The target is a Panacea domain-containing protein from Bacillaceae.

Target sequence: MARALDVARYMIHLNNLGNAPRTGLTNLKIQKLLYYTFGMHRVMYGENLFNESISAWKYGPVVKEVYDAFKKYGYSNIEDDYWYEDYNITENEENAIVNTWKQLGQLPANILVEMTHNETPWLDAWRNDYNKVIEPRVIEEYFRQNYVATV

Starting binder sequence: MLTPEEKLKKLKEDKKGIKSLIKTLKKNIKGAYTSPLFGGPKGRKQYIKLVRPYIKRLKKELKDVKDDIDDLEN

A model of the two together, with the target as the first chain:
């Protein structure tokens, strides 16, 4: 089981490996990618990718611990270089990250935000005045119904 | 401070980047990047609905970059 920050660091590594996506990689964008990767990993492997909570914020799902780590960049691209670090992620975790990155990594953050705003996991939590946490089972059920091809 | 030659180089790099991005997004719409994430019909439908207008905007941006290149070369 990874830490959410280790997943984020691996995504930054992917962004730096080749031609970076033209749309860049911001704190906002990483939060959406963390959310989709989390849901994908739940469906693929039946386990949480990370144990940190995902909460519904105004601009989509957020992992607060990762948001705080990169808030120093404000709205700018994250410029950290992690290629010297041990990511400590498993093959299954890497597979979930790479597959999500291939489909969504090229999109600008505002499109990813709009995707999450149209989906019940974020929408139901956002409308809950008492608890903004998006439960892992809610995410997994939505992804199974809407995103996963029949095997 | 960019010389005209440096501006032209940046524009040509941007042109190449926009073309490459459009190509990738079109492949994603056609399902060329099959993955568990967007293999389902509802997810693919939402992806296409949001990505097609973005491709339109990129094509307009590409035209603007091509015009800027032409202005510098002519």
């Amino acid at each position: 089981m990874a830490r959410a920050l280790d997943v984020a660091r691996y995504m930054i590594h992917l962004n730096n490996l080749g031609n970076a996506p033209r749309t860049g990689l911001t704190n906002l964008k990483i939060q959406k990618l963390l959310y989709y990767t989390f849901g994908m990993h739940r469906v693929m492997y039946g386990e949480n990718l990370f144990n940190e909570s995902i909460s519904a914020w105004k601009y989509g799902p957020v992992v607060k611990e990762v948001y705080d780590a990169f808030k120093k960049y404000g709205y700018s691209n994250i410029e950290d270089d992690y290629w010297y670090e041990d990511y400590n992620i498993t093959e299954n975790e890497e597979n979930a990250i790479v597959n999500t990155w291939k489909q969504l990594g090229q999109l600008p953050a505002n499109i990813l935000v709009e995707m999450t705003h149209n989906e019940t996991p974020w929408l139901d939590a956002w409308r809950n005045d008492y608890n903004k946490v998006i439960e892992p089972r809610v995410i997994e059920e939505y992804f199974r119904q809407n995103y996963v091809a029949t095997v | 401070m960019l010389t005209p030659e440096e501006k032209l180089k940046k524009l040509k790099e941007d042109k190449k980047g926009i073309k490459s991005l459009i190509k990738t997004l079109k492949k994603n719409i056609k399902g060329a990047y099959t993955s568990p994430l967007f293999g389902g019909p509802k997810g693919r439908k939402q992806y296409i609905k949001l990505v097609r207008p973005y491709i339109k905007r990129l094509k307009k941006e590409l035209k603007d970059v091509k015009d800027d290149i032409d202005d510098l070369e002519n």

All structures and binding outcomes described here are computed predictions, not measurements.

## Trial 1: Pro36Leu

Pro36, in the loop between the binder's helices, only grazes the target's Met40, Tyr147, Val148 and Ala149. Relative to the incumbent (the best design so far, here the starting binder), Pro36Leu is predicted to bind about the same. The leucine merely brushes Val148 and Ala149, so its extra hydrophobic bulk seems to go unused. Proline stays.

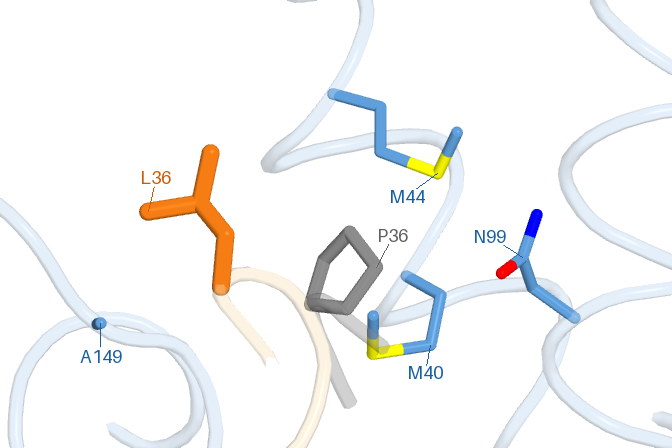
Pro36Leu near the target's Met40, Met44, Asn99 and Ala149, with the old side chain gray, the new one orange and target residues blue. Throughout, dashed lines are the polar contacts of just the one model drawn; a bond that most other predictions lack is treated as absent in the text.

## Trial 2: Ile18Leu/Gln46Leu

Ile18, in the binder's first helix, lies against the target's Arg22. Gln46, in the second, rests on the target's Met115 and hydrogen-bonds to Glu119 and Tyr147. Relative to the incumbent, Ile18Leu/Gln46Leu is expected to be beneficial for binding.

Leu18 keeps the Arg22 contact, while Leu46 gives up the hydrogen bonds and settles against the target's Asn118 and Glu119. Covering this surface with a nonpolar group may be worth more than exposed hydrogen bonds, which compete with water. Neither mutation is tested alone, and both are carried forward.

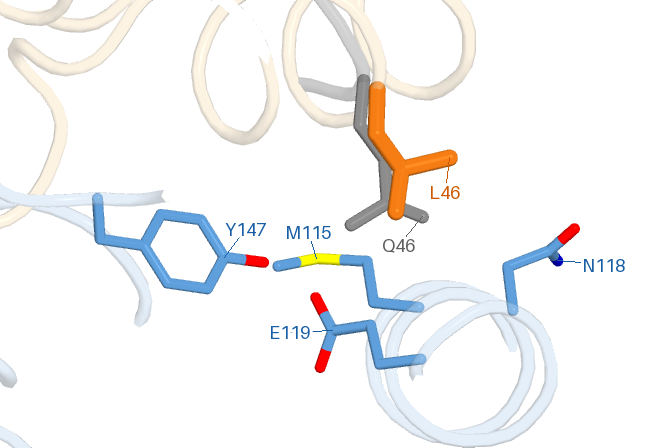
Gln46Leu with the target's Met115, Asn118, Glu119 and Tyr147.

## Trial 3: Gly43Thr

Gly43, early in the binder's second helix, makes a backbone-to-backbone hydrogen bond with the target's Asn146. Compared with the incumbent, the Gly43Thr variant is predicted to bind worse.

Threonine bonds to the Asn146 backbone and touches Tyr147, but the binder's Lys42, Leu46 and Tyr47 each lose a contact. A branched side chain probably props the helix away where glycine permits a close approach. Glycine stays.

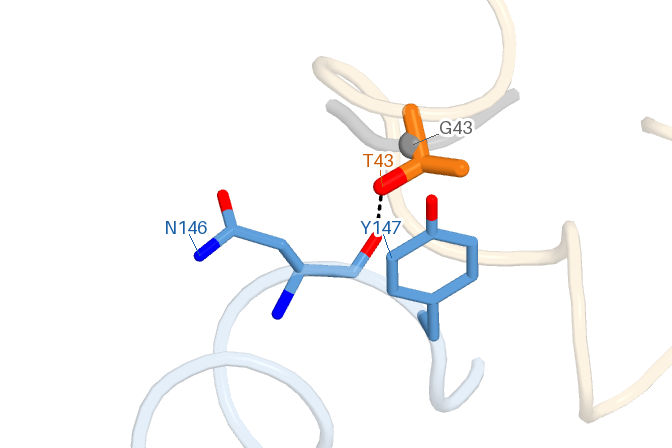
Gly43Thr with the target's Asn146 and Tyr147.

## Trial 4: Asp14Ser/Asn28Tyr

Both positions lie in the binder's first helix. Asp14 forms a salt bridge with the target's Arg22, and Asn28 hydrogen-bonds to the backbone of the target's Lys102 and Gln103. For Asp14Ser/Asn28Tyr, predicted binding is down.

Ser14 scarcely reaches Arg22. Tyr28 lies against Lys102 and Gln103 and keeps a bond to the former, but loses those to the latter. Either loss could be responsible, and the pair is dropped.

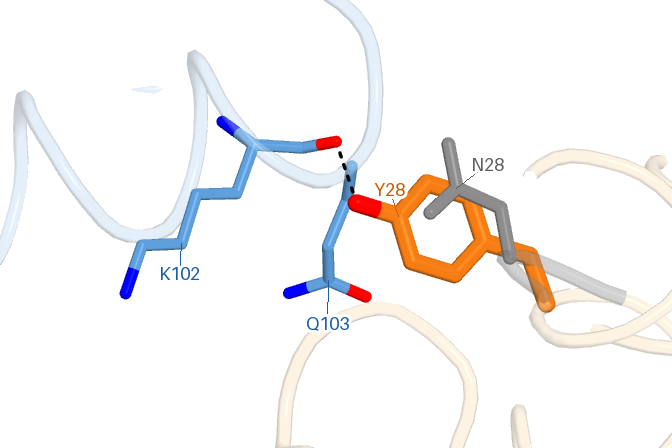
Asn28Tyr with the target's Lys102 and Gln103.

## Trial 5: Thr24Arg/Tyr47Phe

Thr24, in the binder's first helix, touches the target's Gln106. Tyr47, in the second, hydrogen-bonds to the target's Gln103 and contacts Leu104, Leu107 and Met115. Relative to the incumbent, Thr24Arg/Tyr47Phe is predicted to bind worse.

Arg24 still touches Gln106, but Phe47 retains only the two leucines. The missing hydroxyl, which can anchor the ring to a polar partner, is a plausible cause, although the arginine may contribute. Neither is kept.

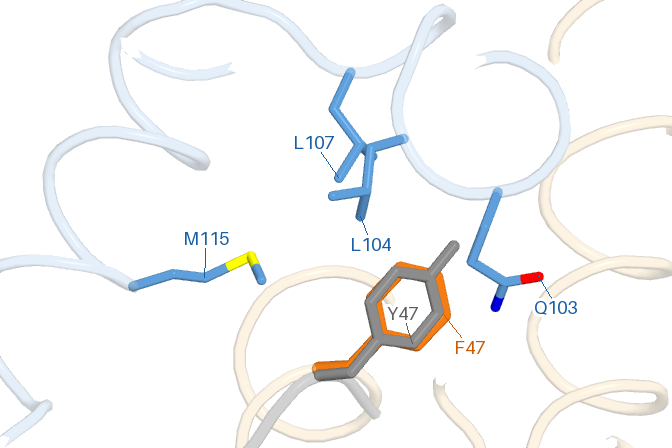
Tyr47Phe with the target's Gln103, Leu104, Leu107 and Met115.

## Trial 6: Asn28Phe

The binder's Asn28, hydrogen-bonded to the target's backbone at Lys102 and Gln103, now changes alone. Asn28Phe is expected to be detrimental to binding relative to the incumbent.

The ring rests on both residues but bonds to neither, and the binder's Tyr47 loses its packing against Gln103, as it does with Tyr28. This site appears to suit a compact amide better than an aromatic ring, so asparagine stays.

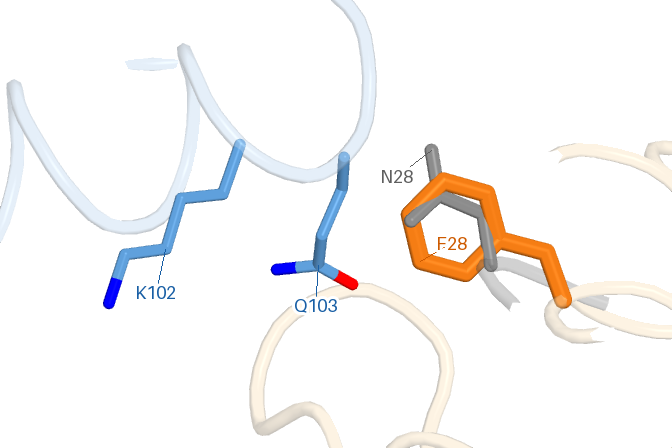
Asn28Phe with the target's Lys102 and Gln103.

## Trial 7: Leu18Arg/Asn28Glu

In the binder's first helix, Leu18 leans on the target's Arg22, and Asn28 bonds to the backbone of the target's Lys102 and Gln103. The Leu18Arg/Asn28Glu variant is predicted to bind far worse than the incumbent.

The complex cannot be modelled reliably, so there are no new contacts to interpret. Arg18 might repel Arg22, and a glutamate side chain cannot donate hydrogen bonds to backbone carbonyls, but both explanations are conjecture. The pair is discarded.

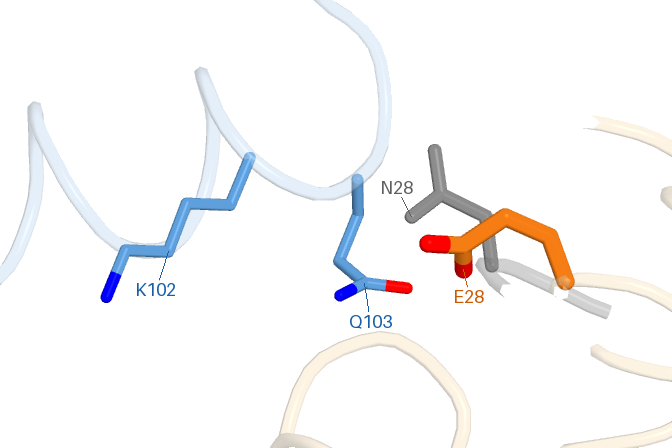
Asn28Glu with the target's Lys102 and Gln103.

## Trial 8: Leu21Glu/Thr24His

Leu21 and Thr24, a turn apart in the binder's first helix, touch the target's Arg22 and Gln106 respectively. With Leu21Glu/Thr24His, predicted binding is down.

Glu21 forms a salt bridge with Arg22, and His24 adds a hydrogen bond to the target's Lys102 backbone. However, the binder's Asp14 loses its own bridge to Arg22, and its Tyr47 no longer packs against Gln103. The new interactions seem to displace existing ones, and the incumbent stands.

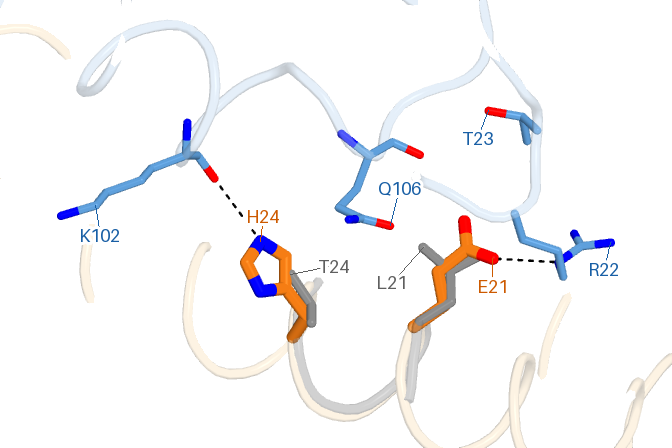
Leu21Glu/Thr24His with the target's Arg22, Thr23, Lys102 and Gln106.

## Trial 9: Gly40Lys

Gly40, in the binder's loop, makes a main-chain hydrogen bond with the target's Tyr147. Relative to the incumbent, Gly40Lys is predicted to bind better.

Lysine preserves that bond, adds one to the backbone of the target's Arg144, and lies along Asn146, Tyr147 and Ala149. The binder's Ser35 and Pro36 also gain contacts, though a few others are lost. The long side chain probably helps by covering the target's C-terminal segment while its amine reaches a backbone carbonyl. Lys40 joins the incumbent.

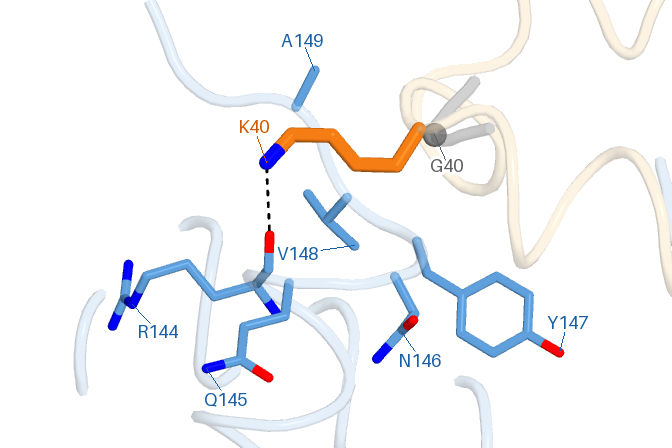
Gly40Lys with the target's Arg144 through Ala149.

## Trial 10: Leu18Asp

Leu18, in the binder's first helix, rests against the target's Arg22. Relative to the incumbent, Leu18Asp is expected to be neutral for binding.

Asp18 forms a salt bridge with Arg22, while the binder's Glu61 loses its own. The arginine apparently exchanges one acidic partner for another with no net benefit. Leucine is retained.

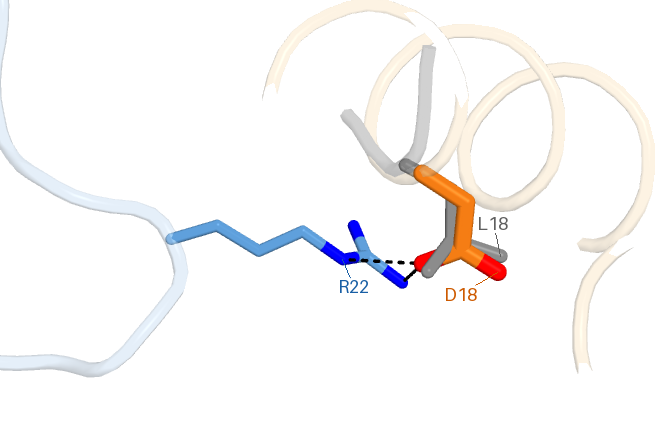
Leu18Asp with the target's Arg22.

## Trial 11: Leu37Gln/Leu46Val

Leu37, in the binder's loop, contacts the target's Met40 and Leu104. Leu46, in the second helix, contacts the target's Asn118 and Glu119. Against the incumbent, the Leu37Gln/Leu46Val variant is predicted to bind far worse.

Gln37 keeps only Met40, Val46 makes no lasting contact, and the binder's Ser35 and Pro36 lose packing too. An amide probably suits the hydrophobic patch poorly, and valine seems too short to reach its partners. The two effects cannot be separated, and both leucines stay.

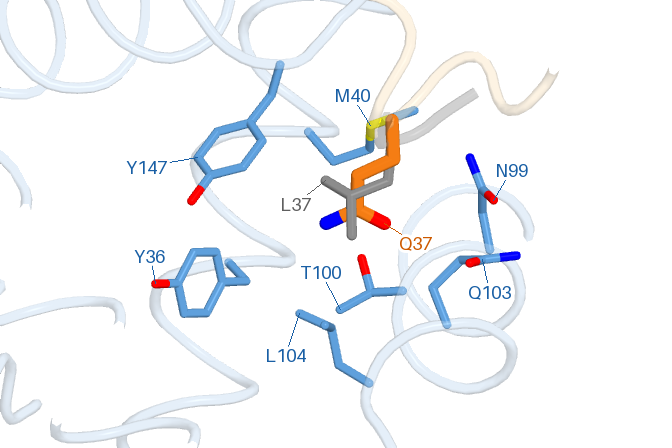
Leu37Gln with the target's Tyr36, Met40, Asn99, Thr100, Gln103, Leu104 and Tyr147.

## Trial 12: Leu18Asn/Arg57Gln

The binder's Leu18 sits against the target's Arg22, while Arg57, in the second helix, just skims the target's Ile111. For Leu18Asn/Arg57Gln, predicted binding is flat.

Asn18 makes only faint contact with Arg22, Gln57 has no consistent partner, and the salt bridge from the binder's Glu61 disappears. That these losses cost so little suggests that this edge of the interface contributes modestly. The incumbent is unchanged.

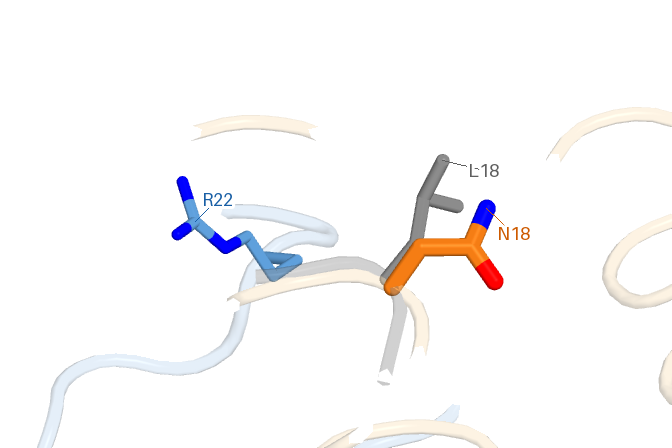
Leu18Asn with the target's Arg22.

## Trial 13: Leu25His/Phe38Met

Leu25, in the binder's first helix, lightly touches the target's Gln106 and Leu107. Phe38, in the loop, lies against the target's Gln103, Leu104 and Tyr147. Relative to the incumbent, Leu25His/Phe38Met is predicted to bind better.

His25 packs against Gln106 and Leu107 and hydrogen-bonds to the Gln106 backbone. Met38 keeps Gln103 and Tyr147, and the binder's Asn28, Ser35 and Pro36 gain hydrogen bonds. Histidine may supply a missing polar anchor, and flexible methionine may let the loop settle, but their shares are unknown. Both are carried forward.

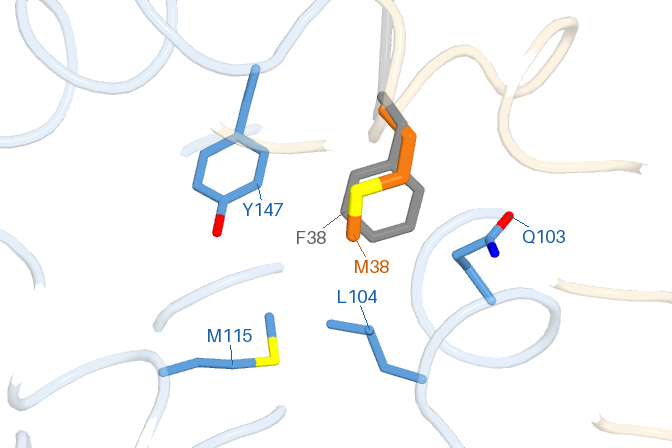
Phe38Met with the target's Gln103, Leu104, Met115 and Tyr147.

## Trial 14: His25Trp

The binder's His25 touches the target's Gln106 and Leu107 and bonds to the Gln106 backbone. Relative to the incumbent, His25Trp is expected to be highly detrimental to binding.

Tryptophan lies against the target's Leu107 and Pro108 instead, without the hydrogen bond. The binder's Asn28 also loses its bond to the target's Lys102, and its Val51 parts from Leu107. The larger ring probably disturbs the seating of both helices. Histidine stays.

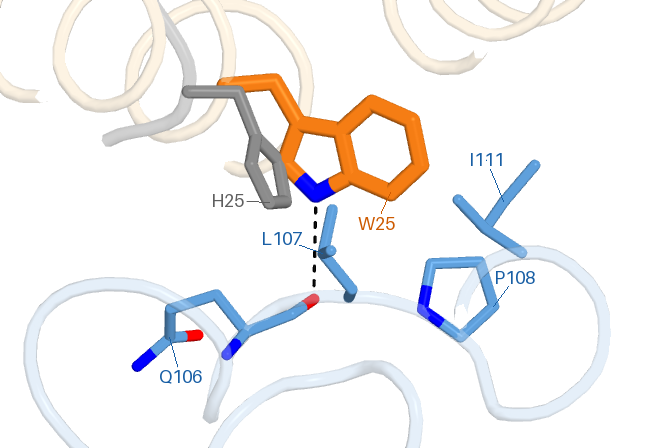
His25Trp with the target's Gln106, Leu107, Pro108 and Ile111.

## Trial 15: Leu21Glu/Glu61Asp

The binder's Leu21 now touches the target's Thr23, and Glu61, in the second helix, forms a salt bridge with the target's Arg22. The Leu21Glu/Glu61Asp variant is predicted to bind about as well as the incumbent.

Glu21 takes up a bridge to Arg22 as the shorter Asp61 loses contact, which looks like another even exchange. The binder's His25, Pro36 and Tyr47 each lose a hydrogen bond to the target's backbone, and the contacts do not explain why this costs so little. The pair is not adopted.

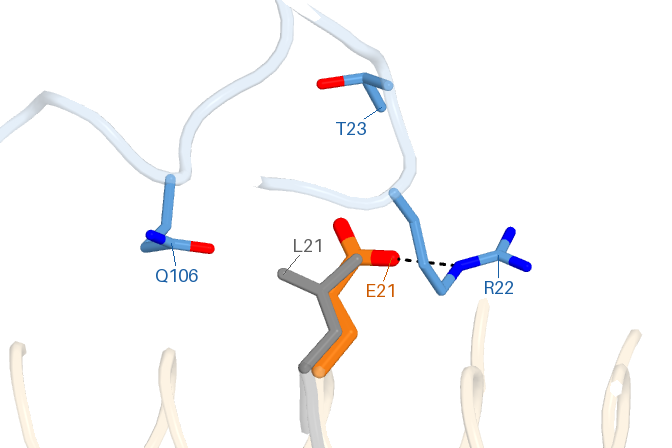
Leu21Glu with the target's Arg22, Thr23 and Gln106.

## Trial 16: His25Phe

In the incumbent, His25 both packs against the target's Gln106 and Leu107 and bonds to the Gln106 backbone. With His25Phe, predicted binding is sharply down.

Phenylalanine keeps the packing but cannot make the bond, and the binder's Asn28 again loses its link to the target's Lys102. Since trial 15 tolerates losing the Gln106 bond, that loss is probably not the whole cause. Both larger rings may also unsettle the neighboring Asn28. Histidine is retained.

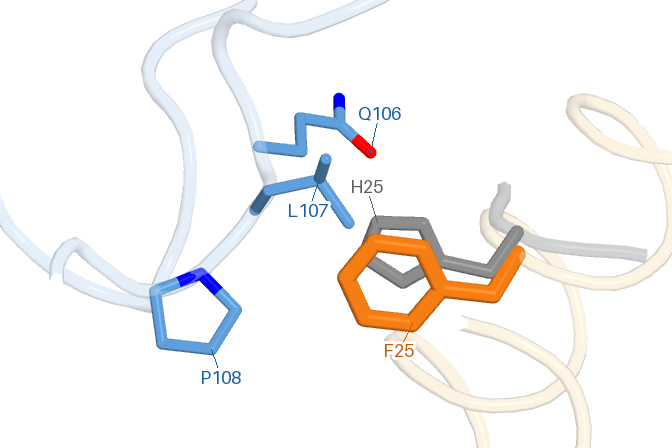
His25Phe with the target's Gln106, Leu107 and Pro108.

## The final design and the target's preferences

The best design is the incumbent from trial 13, carrying Ile18Leu/Leu25His/Phe38Met/Gly40Lys/Gln46Leu. Its interface is modelled with confidence, and it is predicted to bind far better than the starting binder.

Final binder sequence: MLTPEEKLKKLKEDKKGLKSLIKTHKKNIKGAYTSPLMGKPKGRKLYIKLVRPYIKRLKKELKDVKDDIDDLEN

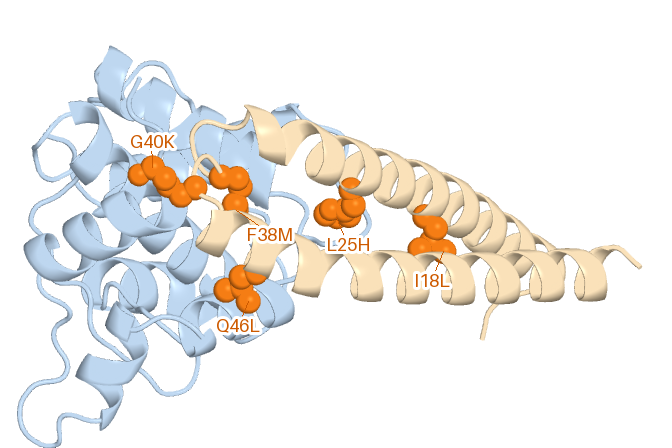
The whole final complex, with the target pale blue, the binder pale orange and side chains that differ from the start shown as orange spheres.

The predictions favor a hydrophobic center flanked by hydrogen bonds to the target's backbone. The binder's Leu37 covers the target's Met40, Leu104 and Phe143, with the binder's Met38 alongside. Its Leu46, Tyr47, Leu50, Val51 and Tyr54 cover the target from Gln103 to Glu119, although the last three are never varied. Leucines at binder positions 37 and 46 and a hydroxyl-bearing ring at 47 appear preferable, on the evidence of paired mutations.

Along the target's Lys102 to Leu107, the predictions favor compact hydrogen-bonding side chains, namely histidine at binder position 25 and asparagine at 28. Against the target's C-terminal segment, they favor a long lysine at binder position 40 and a glycine at 43 that lets the backbones meet. The region around the target's Arg22 is more permissive, accepting leucine, aspartate or asparagine at binder position 18, and new acidic partners there tend only to replace old ones.

The binder changes to avoid, by these predictions, are phenylalanine or tryptophan at 25, aromatic rings at 28, a branched side chain at 43, and making 37 polar while shortening 46.